Mutating a helical minibinder against a Streptomyces DUF2690 protein

The target, a DUF2690 domain-containing protein from Streptomyces, possibly represented by just one domain: MRMISTAVATLALAASSLIPATHTTAPHTSAKAPLPTCKGLTCNGLTPEEGGCADNADTLDSRTLGSARVELRYKAACRAAWVRVHGPVGTVGTVANTANPQNTYETRIDRGSDAHSRMVNDMDLKAAACMTVPGAGTVCTDWK

The starting binder, 71 residues long: MSEVQKLDRLLMVIMYLQYKLENFDEYLDKNYGDLFSKKEIKKFNKFFDKSEKFLEEAAQIVKEKLKKVNA

Predicted complex (target, then binder):
């Protein structure tokens, strides 16, 4: 028996970006990185900013679809994960953990070229993220 | 819940099944690999390869539906 080399087989391919990105950047005023206010389960449903998890987060995995990109974001100090998407207006990102894979948080790019979701607990769990780009298809990360 | 939200959740569940299949493969290899012949190991590897393929086909059905409804 051997381990399955399955990470590459889950990629969805799409040839083109369908919607031009529109950048609207909300100003982020940050004097200091806030300390984490949640950990694991208590981060469920908070934004990365609300949990003090947004600064210096890691990207555990990512995928591209044309010019669009999905990132599985993670903050070790919070033991929490979320999805960030880059792409045209209408792009949707989702994130889930292995404790409740049918319960997802979603984000949608309504303006500009990126968006991110609320967090899921990632303490002693894995998380995964998917991105759907209008007219182009869907790609997903591995469980990390 | 919208049609897109339902399809996204379904896709995540299929991805979870792919993850659990990988865990099962790893579990058998680590804990029971020495109990099986080369022929039996080959059968297990074929089972895992086919099962992953079928789960990927299911995921593609959902992804194709997502492409149509999210046009």
């Amino acid at each position: 028996m051997r381990m399955i080399s399955t990470a590459v087989a889950t990629l969805a391919l799409a040839a083109s970006s369908l919607i031009p990105a529109t950048h609207t950047t909300a100003p982020h005023t940050s004097a200091k990185a806030p300390l984490p206010t949640c950990k694991g389960l208590t981060c469920n449903g908070l934004t990365p900013e609300e949990g003090g998890c947004a600064d210096n987060a890691d990207t555990l995995d990512s995928r591209t679809l044309g010019s669009a990109r999905v990132e599985l974001r993670y903050k070790a100090a919070c033991r929490a994960a979320w999805v960030r998407v880059h792409g045209p207006v209408g792009t949707v990102g989702t994130v889930a953990n292995t404790a409740n894979p049918q319960n997802t948080y979603e984000t949608r790019i309504d303006r500009g070229s990126d968006a991110h979701s609320r967090m899921v607990n990632d303490m002693d769990l894995k998380a995964a993220a998917c991105m759907t780009v209008p007219g182009a298809g869907t790609v997903c990360t591995d469980w990390k | 819940m919208s049609e897109v939200q339902k399809l996204d959740r379904l896709l995540m569940v299929i991805m979870y099944l792919q993850y659990k299949l990988e865990n099962f493969d790893e579990y058998l290899d680590k804990n029971y690999g020495d109990l099986f012949s080369k022929k039996e190991i080959k059968k297990f590897n074929k089972f895992f390869d086919k099962s992953e393929k079928f789960l990927e086909e299911a995921a593609q059905i959902v992804k194709e539906k997502l492409k149509k409804v999210n046009a």

The site was a face of the target's strands and the loops around it. Its middle was formed by T94, V95, A96, A128, C130 and C140, with W143, K126, T98 and P101 toward one end, Q102, T104 and E106 along a polar edge, and T132 through T138 on another side. The binder laid helix 1 across this face from Q5 to Y19, while the end of helix 2, from K63 to N70, met the T132–T138 stretch. Any residue numbered above 71 belongs to the target, and lower numbers are the binder's unless stated otherwise.

All structures and binding outcomes described here were predicted by computer, not measured. Each candidate was made from the reference, the best design up to that point, and ranked against it.

1. V13N ranked worse than the starting design. V13, on helix 1, had rested against Q102 in a target loop, and with asparagine there the binder could no longer be placed confidently. Asparagine is more polar and a poor helix former, so it may have spoiled either that contact or the helix itself. Valine stayed.

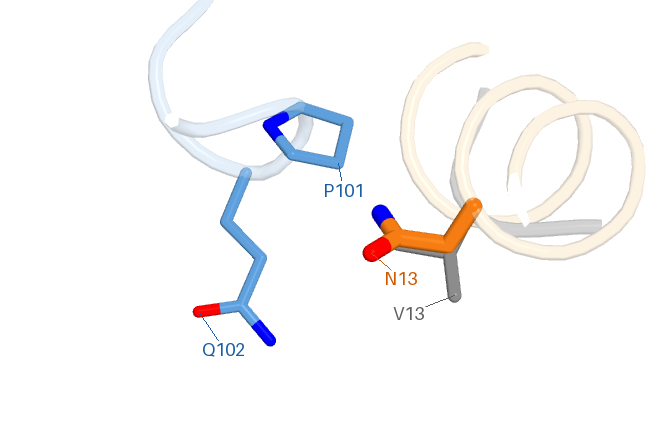
V13N beside target P101 and Q102, with the old side chain in gray, the new one in orange and the target's residues in blue. Each close-up shows one of several predicted models, with close polar atoms joined by dashes; the description keeps to bonds found in a majority of the models.

2. L28F with E56D left the ranking about where it was. Position 28 on helix 1 and position 56 on helix 2 had no lasting contact with the target before or after, which would explain the indifference. Y16 picked up a contact with W143, but the pair was not kept.

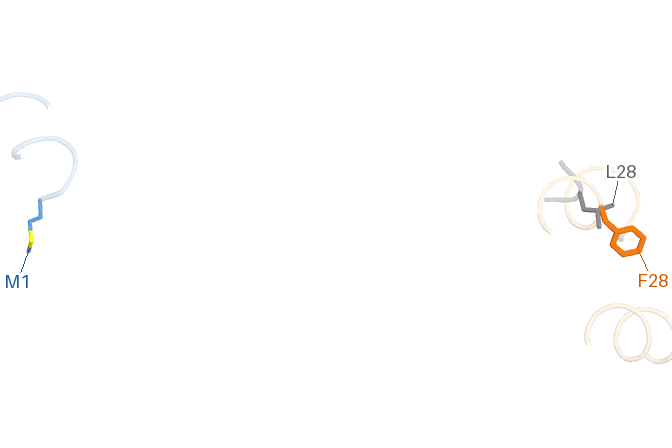
L28F, shown with the target's M1.

3. N70Y produced a candidate that ranked worse. Near the end of helix 2, N70 had packed on T132 and made a backbone-to-backbone hydrogen bond with G135. Tyrosine preserved both and reached V92 as well. Elsewhere R9 gained contact with T104 and Y16 with W143, while Q5 lost its hydrogen bond to E106. The ring may have been awkward to accommodate, though the contacts gave no clear cause. Touching more of the target was not enough.

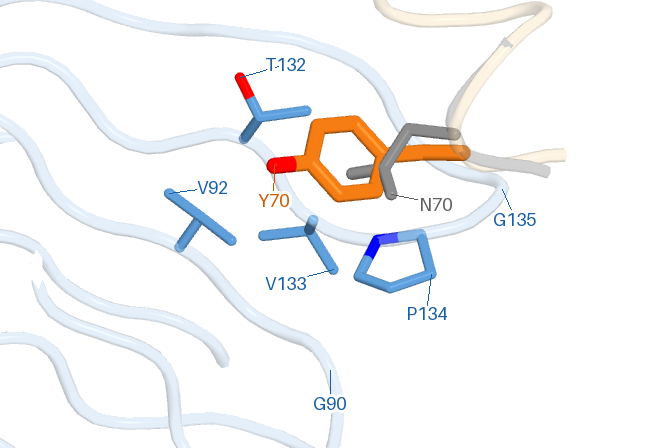
N70Y among target V92, T132, P134 and G135.

4. D8Q and E56L together ranked about level with the reference. D8, on helix 1, had packed on T94 with its negative charge close to that of E106. Glutamine removed this pairing, packed on V92 and T94, and hydrogen-bonded to T132 and the V92 backbone. The binder shifted, bringing V4 onto V92 and T132 and letting R9 hydrogen-bond to T104, while position 56 stayed clear of the target. For all the appealing chemistry, there was no net benefit, and the starting design remained the reference.

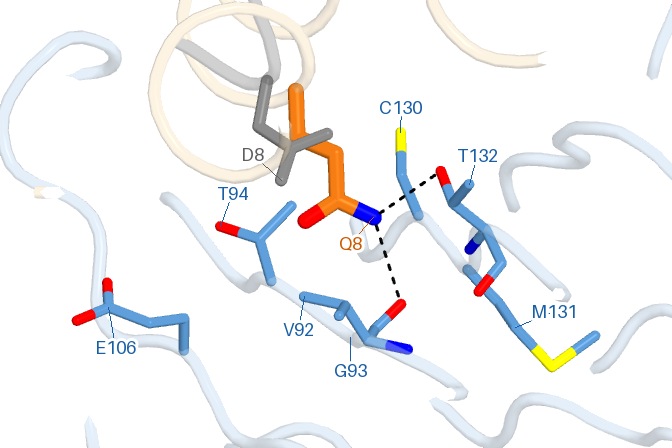
D8Q with target V92, T94, E106 and T132.

5. The pair M15V and Y19D ranked far worse. M15 had lain across C130, C140 and W143, with a backbone hydrogen bond to W143, and Y19, one turn along helix 1, had packed on T98, K126 and W143. The candidate had no reliable binding pose. Valine lacks methionine's reach, and aspartate puts a charge where a ring had been, so both probably stripped packing from around W143. Their shares of the damage could not be separated.

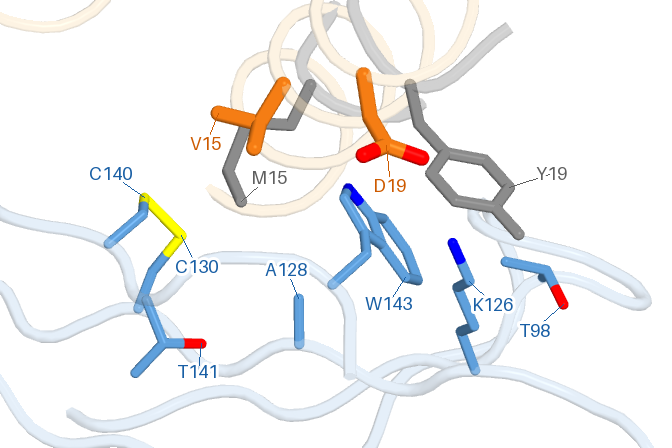
M15V and Y19D near target T98, K126, C130, C140 and W143.

6. With L11I and E52Y, the design ranked worse. L11, on helix 1, had packed on C130 and C140, whereas isoleucine only grazed those cysteines and T138. Position 52 on helix 2 was outside the interface either way, and R9 gained contact with T104. Isoleucine branches closer to the backbone and may have filled the space less well, although an indirect effect of E52Y could not be excluded.

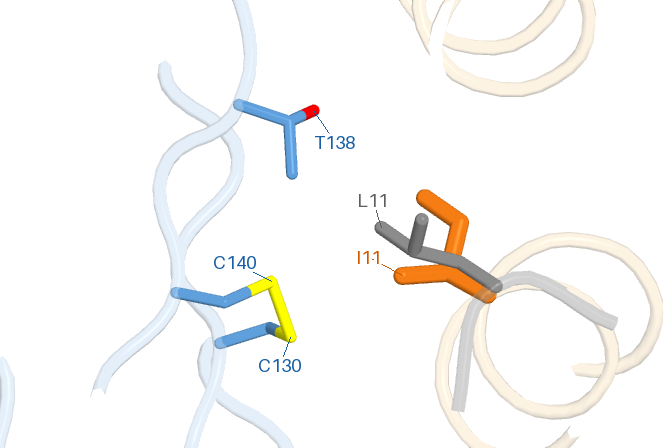
L11I facing target C130, T138 and C140.

7. Y16F made little difference to the ranking. The ring on helix 1 still packed on T98 and P101 and now met W143 too, suggesting that the hydroxyl was dispensable. Other changes went both ways: R9 reached T104, and N70 traded its G135 hydrogen bond for one to the G90 backbone, while L11 lost C140 and Y19 lost K126. Tyrosine was retained.

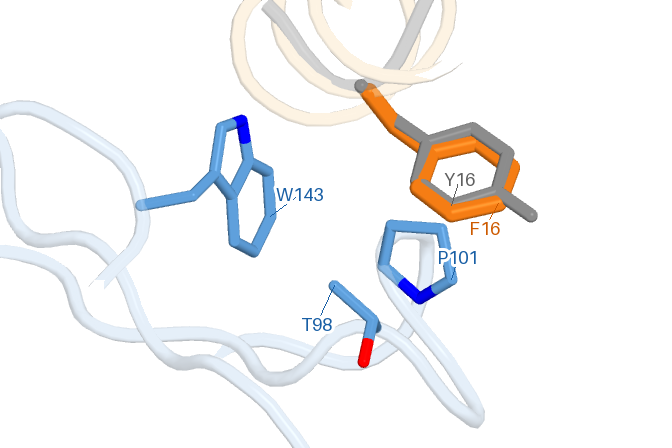
Y16F against target T98, P101 and W143.

8. D8T combined with L28M ranked better and became the reference. Threonine kept the packing on T94 without holding a negative charge next to E106. The neighboring R9 now formed a salt bridge with E106 and both packed on and hydrogen-bonded to T104, although L11 slipped off C130. M28 made no consistent target contact. Charge relief alone was an incomplete explanation, since the D8Q candidate had not improved. A compact neutral residue may have let R9 engage E106 without shifting the binder, but D8T was never tested apart from L28M.

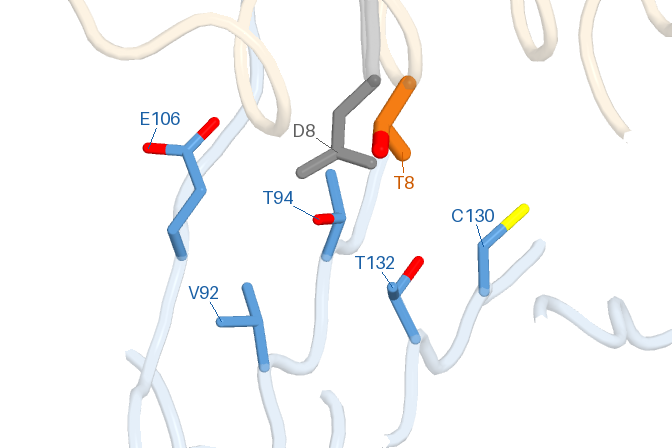
D8T with target V92, T94, E106 and T132.

9. Introducing M12V and M15A gave a far worse ranking. M12 had occupied the middle of the site, over T94, V95, A96, A128 and C130, and M15 had continued that cover onto C140 and W143. With both shortened, no dependable pose emerged. The likely reason was that these small side chains could not reach from the helix to the strand surface, though neither mutation was isolated.

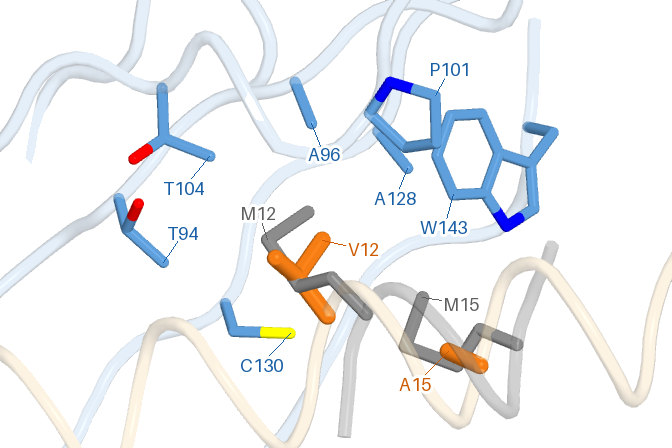
M12V and M15A over target T94, A96, A128, C130 and W143.

10. N70Q plus A71Y ranked much the same as the reference. Glutamine gave up the T132 packing and the G135 backbone bond, while the terminal residue went from brushing G135 to packing on P134. Either the gain offset the loss or these contacts at the binder's tip counted for little. Neither mutation was carried forward.

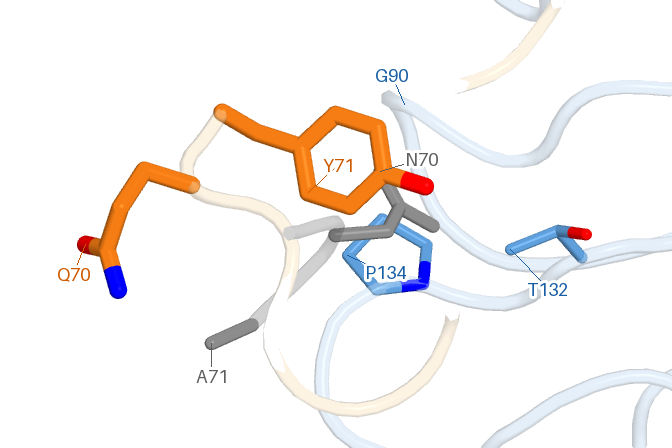
N70Q and A71Y near target G90, T132 and P134, with the old binder superimposed on the new pose.

11. The candidate carrying R9L and L11M ranked far worse. Leucine at 9 still packed on T104 but could supply neither arginine's hydrogen bond to it nor the salt bridge with E106. Methionine at 11 hardly reached C140, where leucine had packed. V13 also lost Q102, and new contacts of T8 with C130 and N70 with P134 did not compensate. Losing the charge pair was a plausible cause, with the looser fit at 11 possibly adding to it.

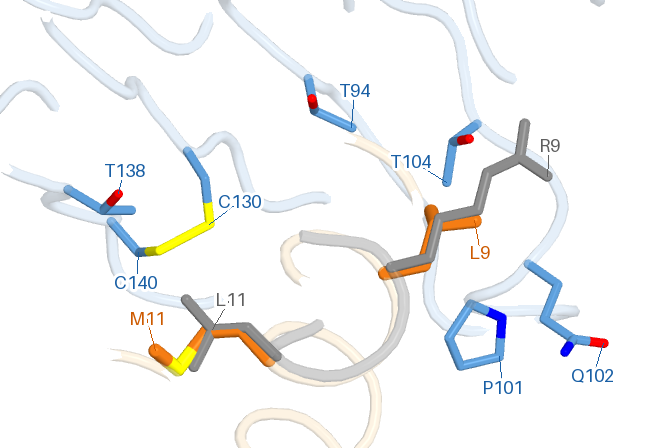
R9L and L11M with target Q102, T104, C130 and C140.

12. L11I, this time with M12F, ranked about even with the reference. Isoleucine again only skimmed C130, T138 and C140. Phenylalanine kept all of methionine's partners and spread onto P101, T104, A129 and W143, while the R9–E106 salt bridge, the M15–C130 contact and the Y16–W143 contact disappeared. The central patch evidently had room for an aromatic ring, whose broader packing may have balanced those losses. The reference was unchanged.

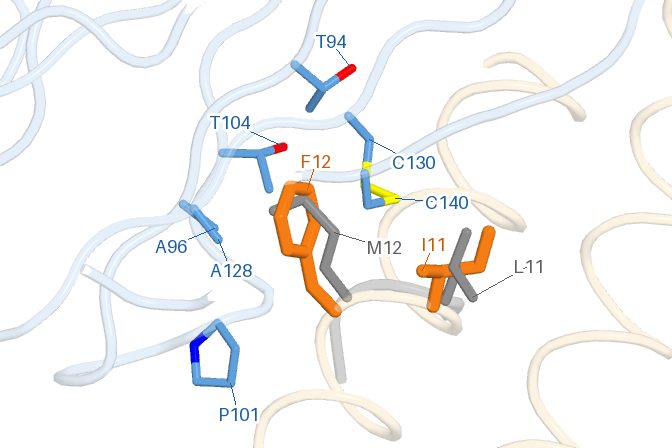
M12F and L11I over target T94, A96, P101, A128, C130 and C140.

13. N70S ranked better, making this candidate the new reference. Serine dropped the packing on T132 but kept the hydrogen bond to G135, which needs only backbone atoms. Set beside the poorer tyrosine and the neutral result of the glutamine-containing pair, this suggested that a small residue sat more easily by the target's loop. No added contact accounted for the gain.

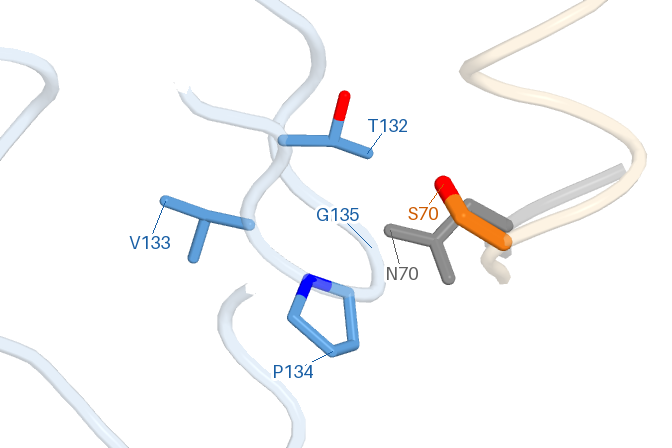
N70S beside target T132, V133, P134 and G135.

14. Q5R together with M12Q ranked far worse. Q5, early in helix 1, had packed on and hydrogen-bonded to E106, and M12 had covered T94, V95, A96, A128, A129 and C130. The mutant could not be positioned with confidence. Glutamine is close to methionine in length, but burying its amide on a largely nonpolar patch would be costly. That seemed the likelier culprit, since arginine could in principle pair with E106, but Q5R was not tested alone.

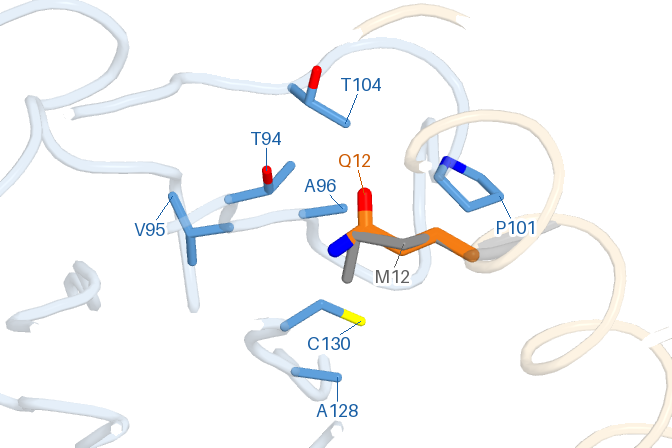
M12Q over target T94, V95, A96, A128 and C130, with the variant superimposed on the earlier design's pose.

15. After V4Q and L35K, the design ranked better, and both mutations joined the reference. V4, at the start of helix 1, had packed on V92, whereas glutamine made only glancing contact with V92 and T132. Position 35, in a binder loop, did not engage the target in either form, and S70 lost its backbone bond to G135. The contacts did not explain the improvement. Replacing greasy side chains with polar ones at peripheral positions may simply have suited the binder's own surface.

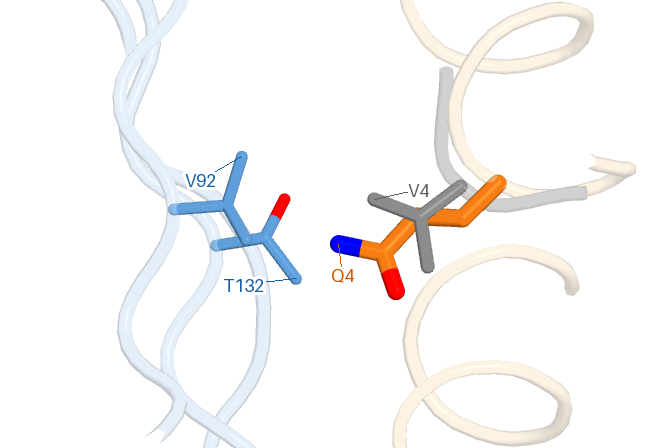
V4Q next to target V92 and T132.

16. Y19F paired with L66F ranked far worse. Both phenylalanines kept their predecessors' partners: T98, K126 and W143 at position 19, and T138 at position 66 on helix 2. The losses were elsewhere, as R9 gave up T104 packing and the E106 salt bridge, and M12 lost V95. Q4 gained T132, and the binder's N45 hydrogen-bonded to the backbone of the target's M1. Extra bulk at 66 or the missing hydroxyl at 19 may have changed how helix 1 was seated.

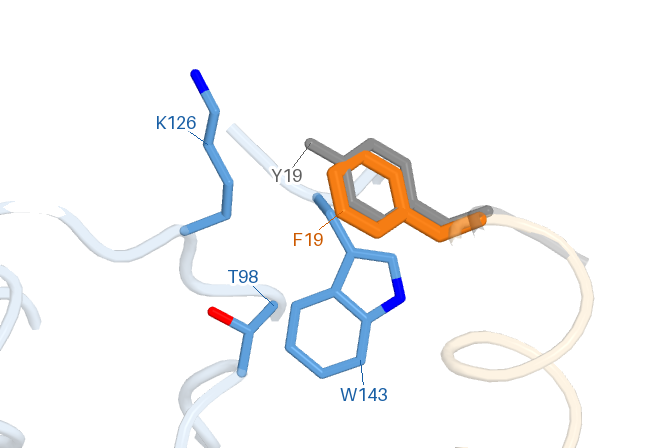
Y19F with target T98, K126 and W143, the old binder overlaid on the new pose.

17. On its own, L66D ranked far worse. Aspartate replaced leucine's packing on T138 with a hydrogen bond to it. Q4 also packed on and hydrogen-bonded to T132, and S70 recovered its bond to G135. These polar gains apparently could not pay for putting a charged, weakly helix-forming residue in leucine's place. Position 66 seemed to need nonpolar packing, though the preceding candidate warned against assuming that any hydrophobic residue would serve.

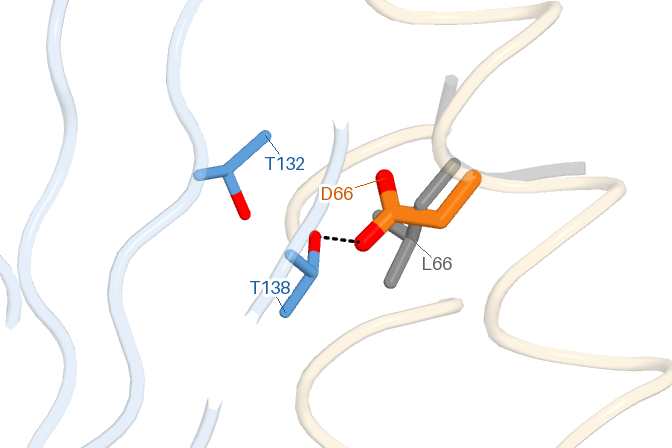
L66D near target T132 and T138.

18. L11A with K67Y ranked worse. Alanine no longer reached C140 or held any other target contact. On helix 2, K67 had packed on A136 and G137, while tyrosine moved to G135 and A136 and hydrogen-bonded to the G135 backbone. Lost cover over C140 would fit the earlier substitutions at 11, none of which appeared in an improved design, but the tyrosine may also have contributed.

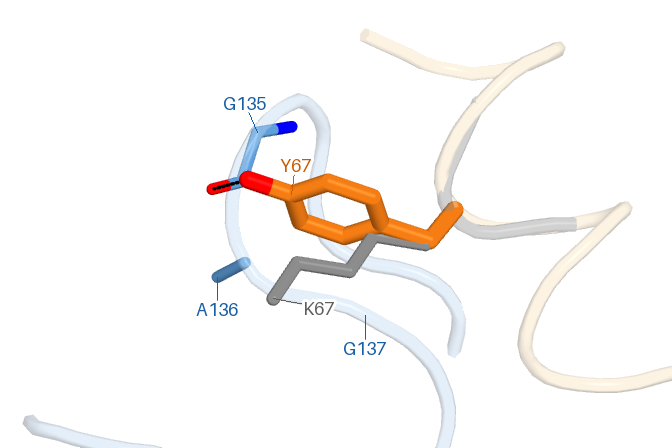
K67Y by target G135, A136 and G137, with the old binder overlaid on the new pose.

The best design overall was candidate 15, carrying V4Q, D8T, L28M, L35K and N70S. It ranked far better than the start, and its interface was predicted with confidence.

Its sequence: MSEQQKLTRLLMVIMYLQYKLENFDEYMDKNYGDKFSKKEIKKFNKFFDKSEKFLEEAAQIVKEKLKKVSA

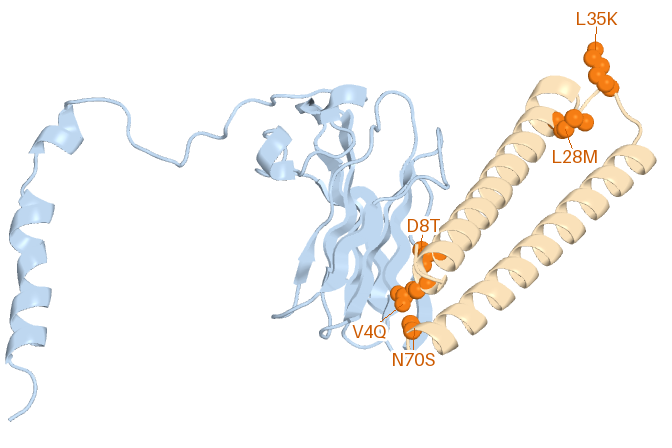
The whole final complex, with the target in pale blue, the binder in pale orange and the side chains that differ from the start as orange spheres.

For this target, the predictions favored a helix presenting substantial hydrophobic side chains to the strand face: methionine, or possibly phenylalanine, at 12 over T94–A96, A128 and C130, methionine at 15 over the cysteines and W143, and leucine at 11 against C140. Toward T98, P101 and W143, they favored an aromatic ring at 16 and keeping tyrosine at 19, with valine at 13 against Q102. Along the polar edge, the preferred arrangement was a small neutral residue at 8 and arginine at 9 to engage T104 and E106, with Q5 alongside. On helix 2, it was leucine at 66 on T138, lysine at 67 by A136 and G137, and a small residue at 70.

The predictions disfavored designs that shortened the central side chains or made them polar, removed the arginine, placed aspartate or a ring at 66, or put tyrosine at 70. Extra hydrogen bonds and wider contact at the margins were no dependable route to stronger predicted binding.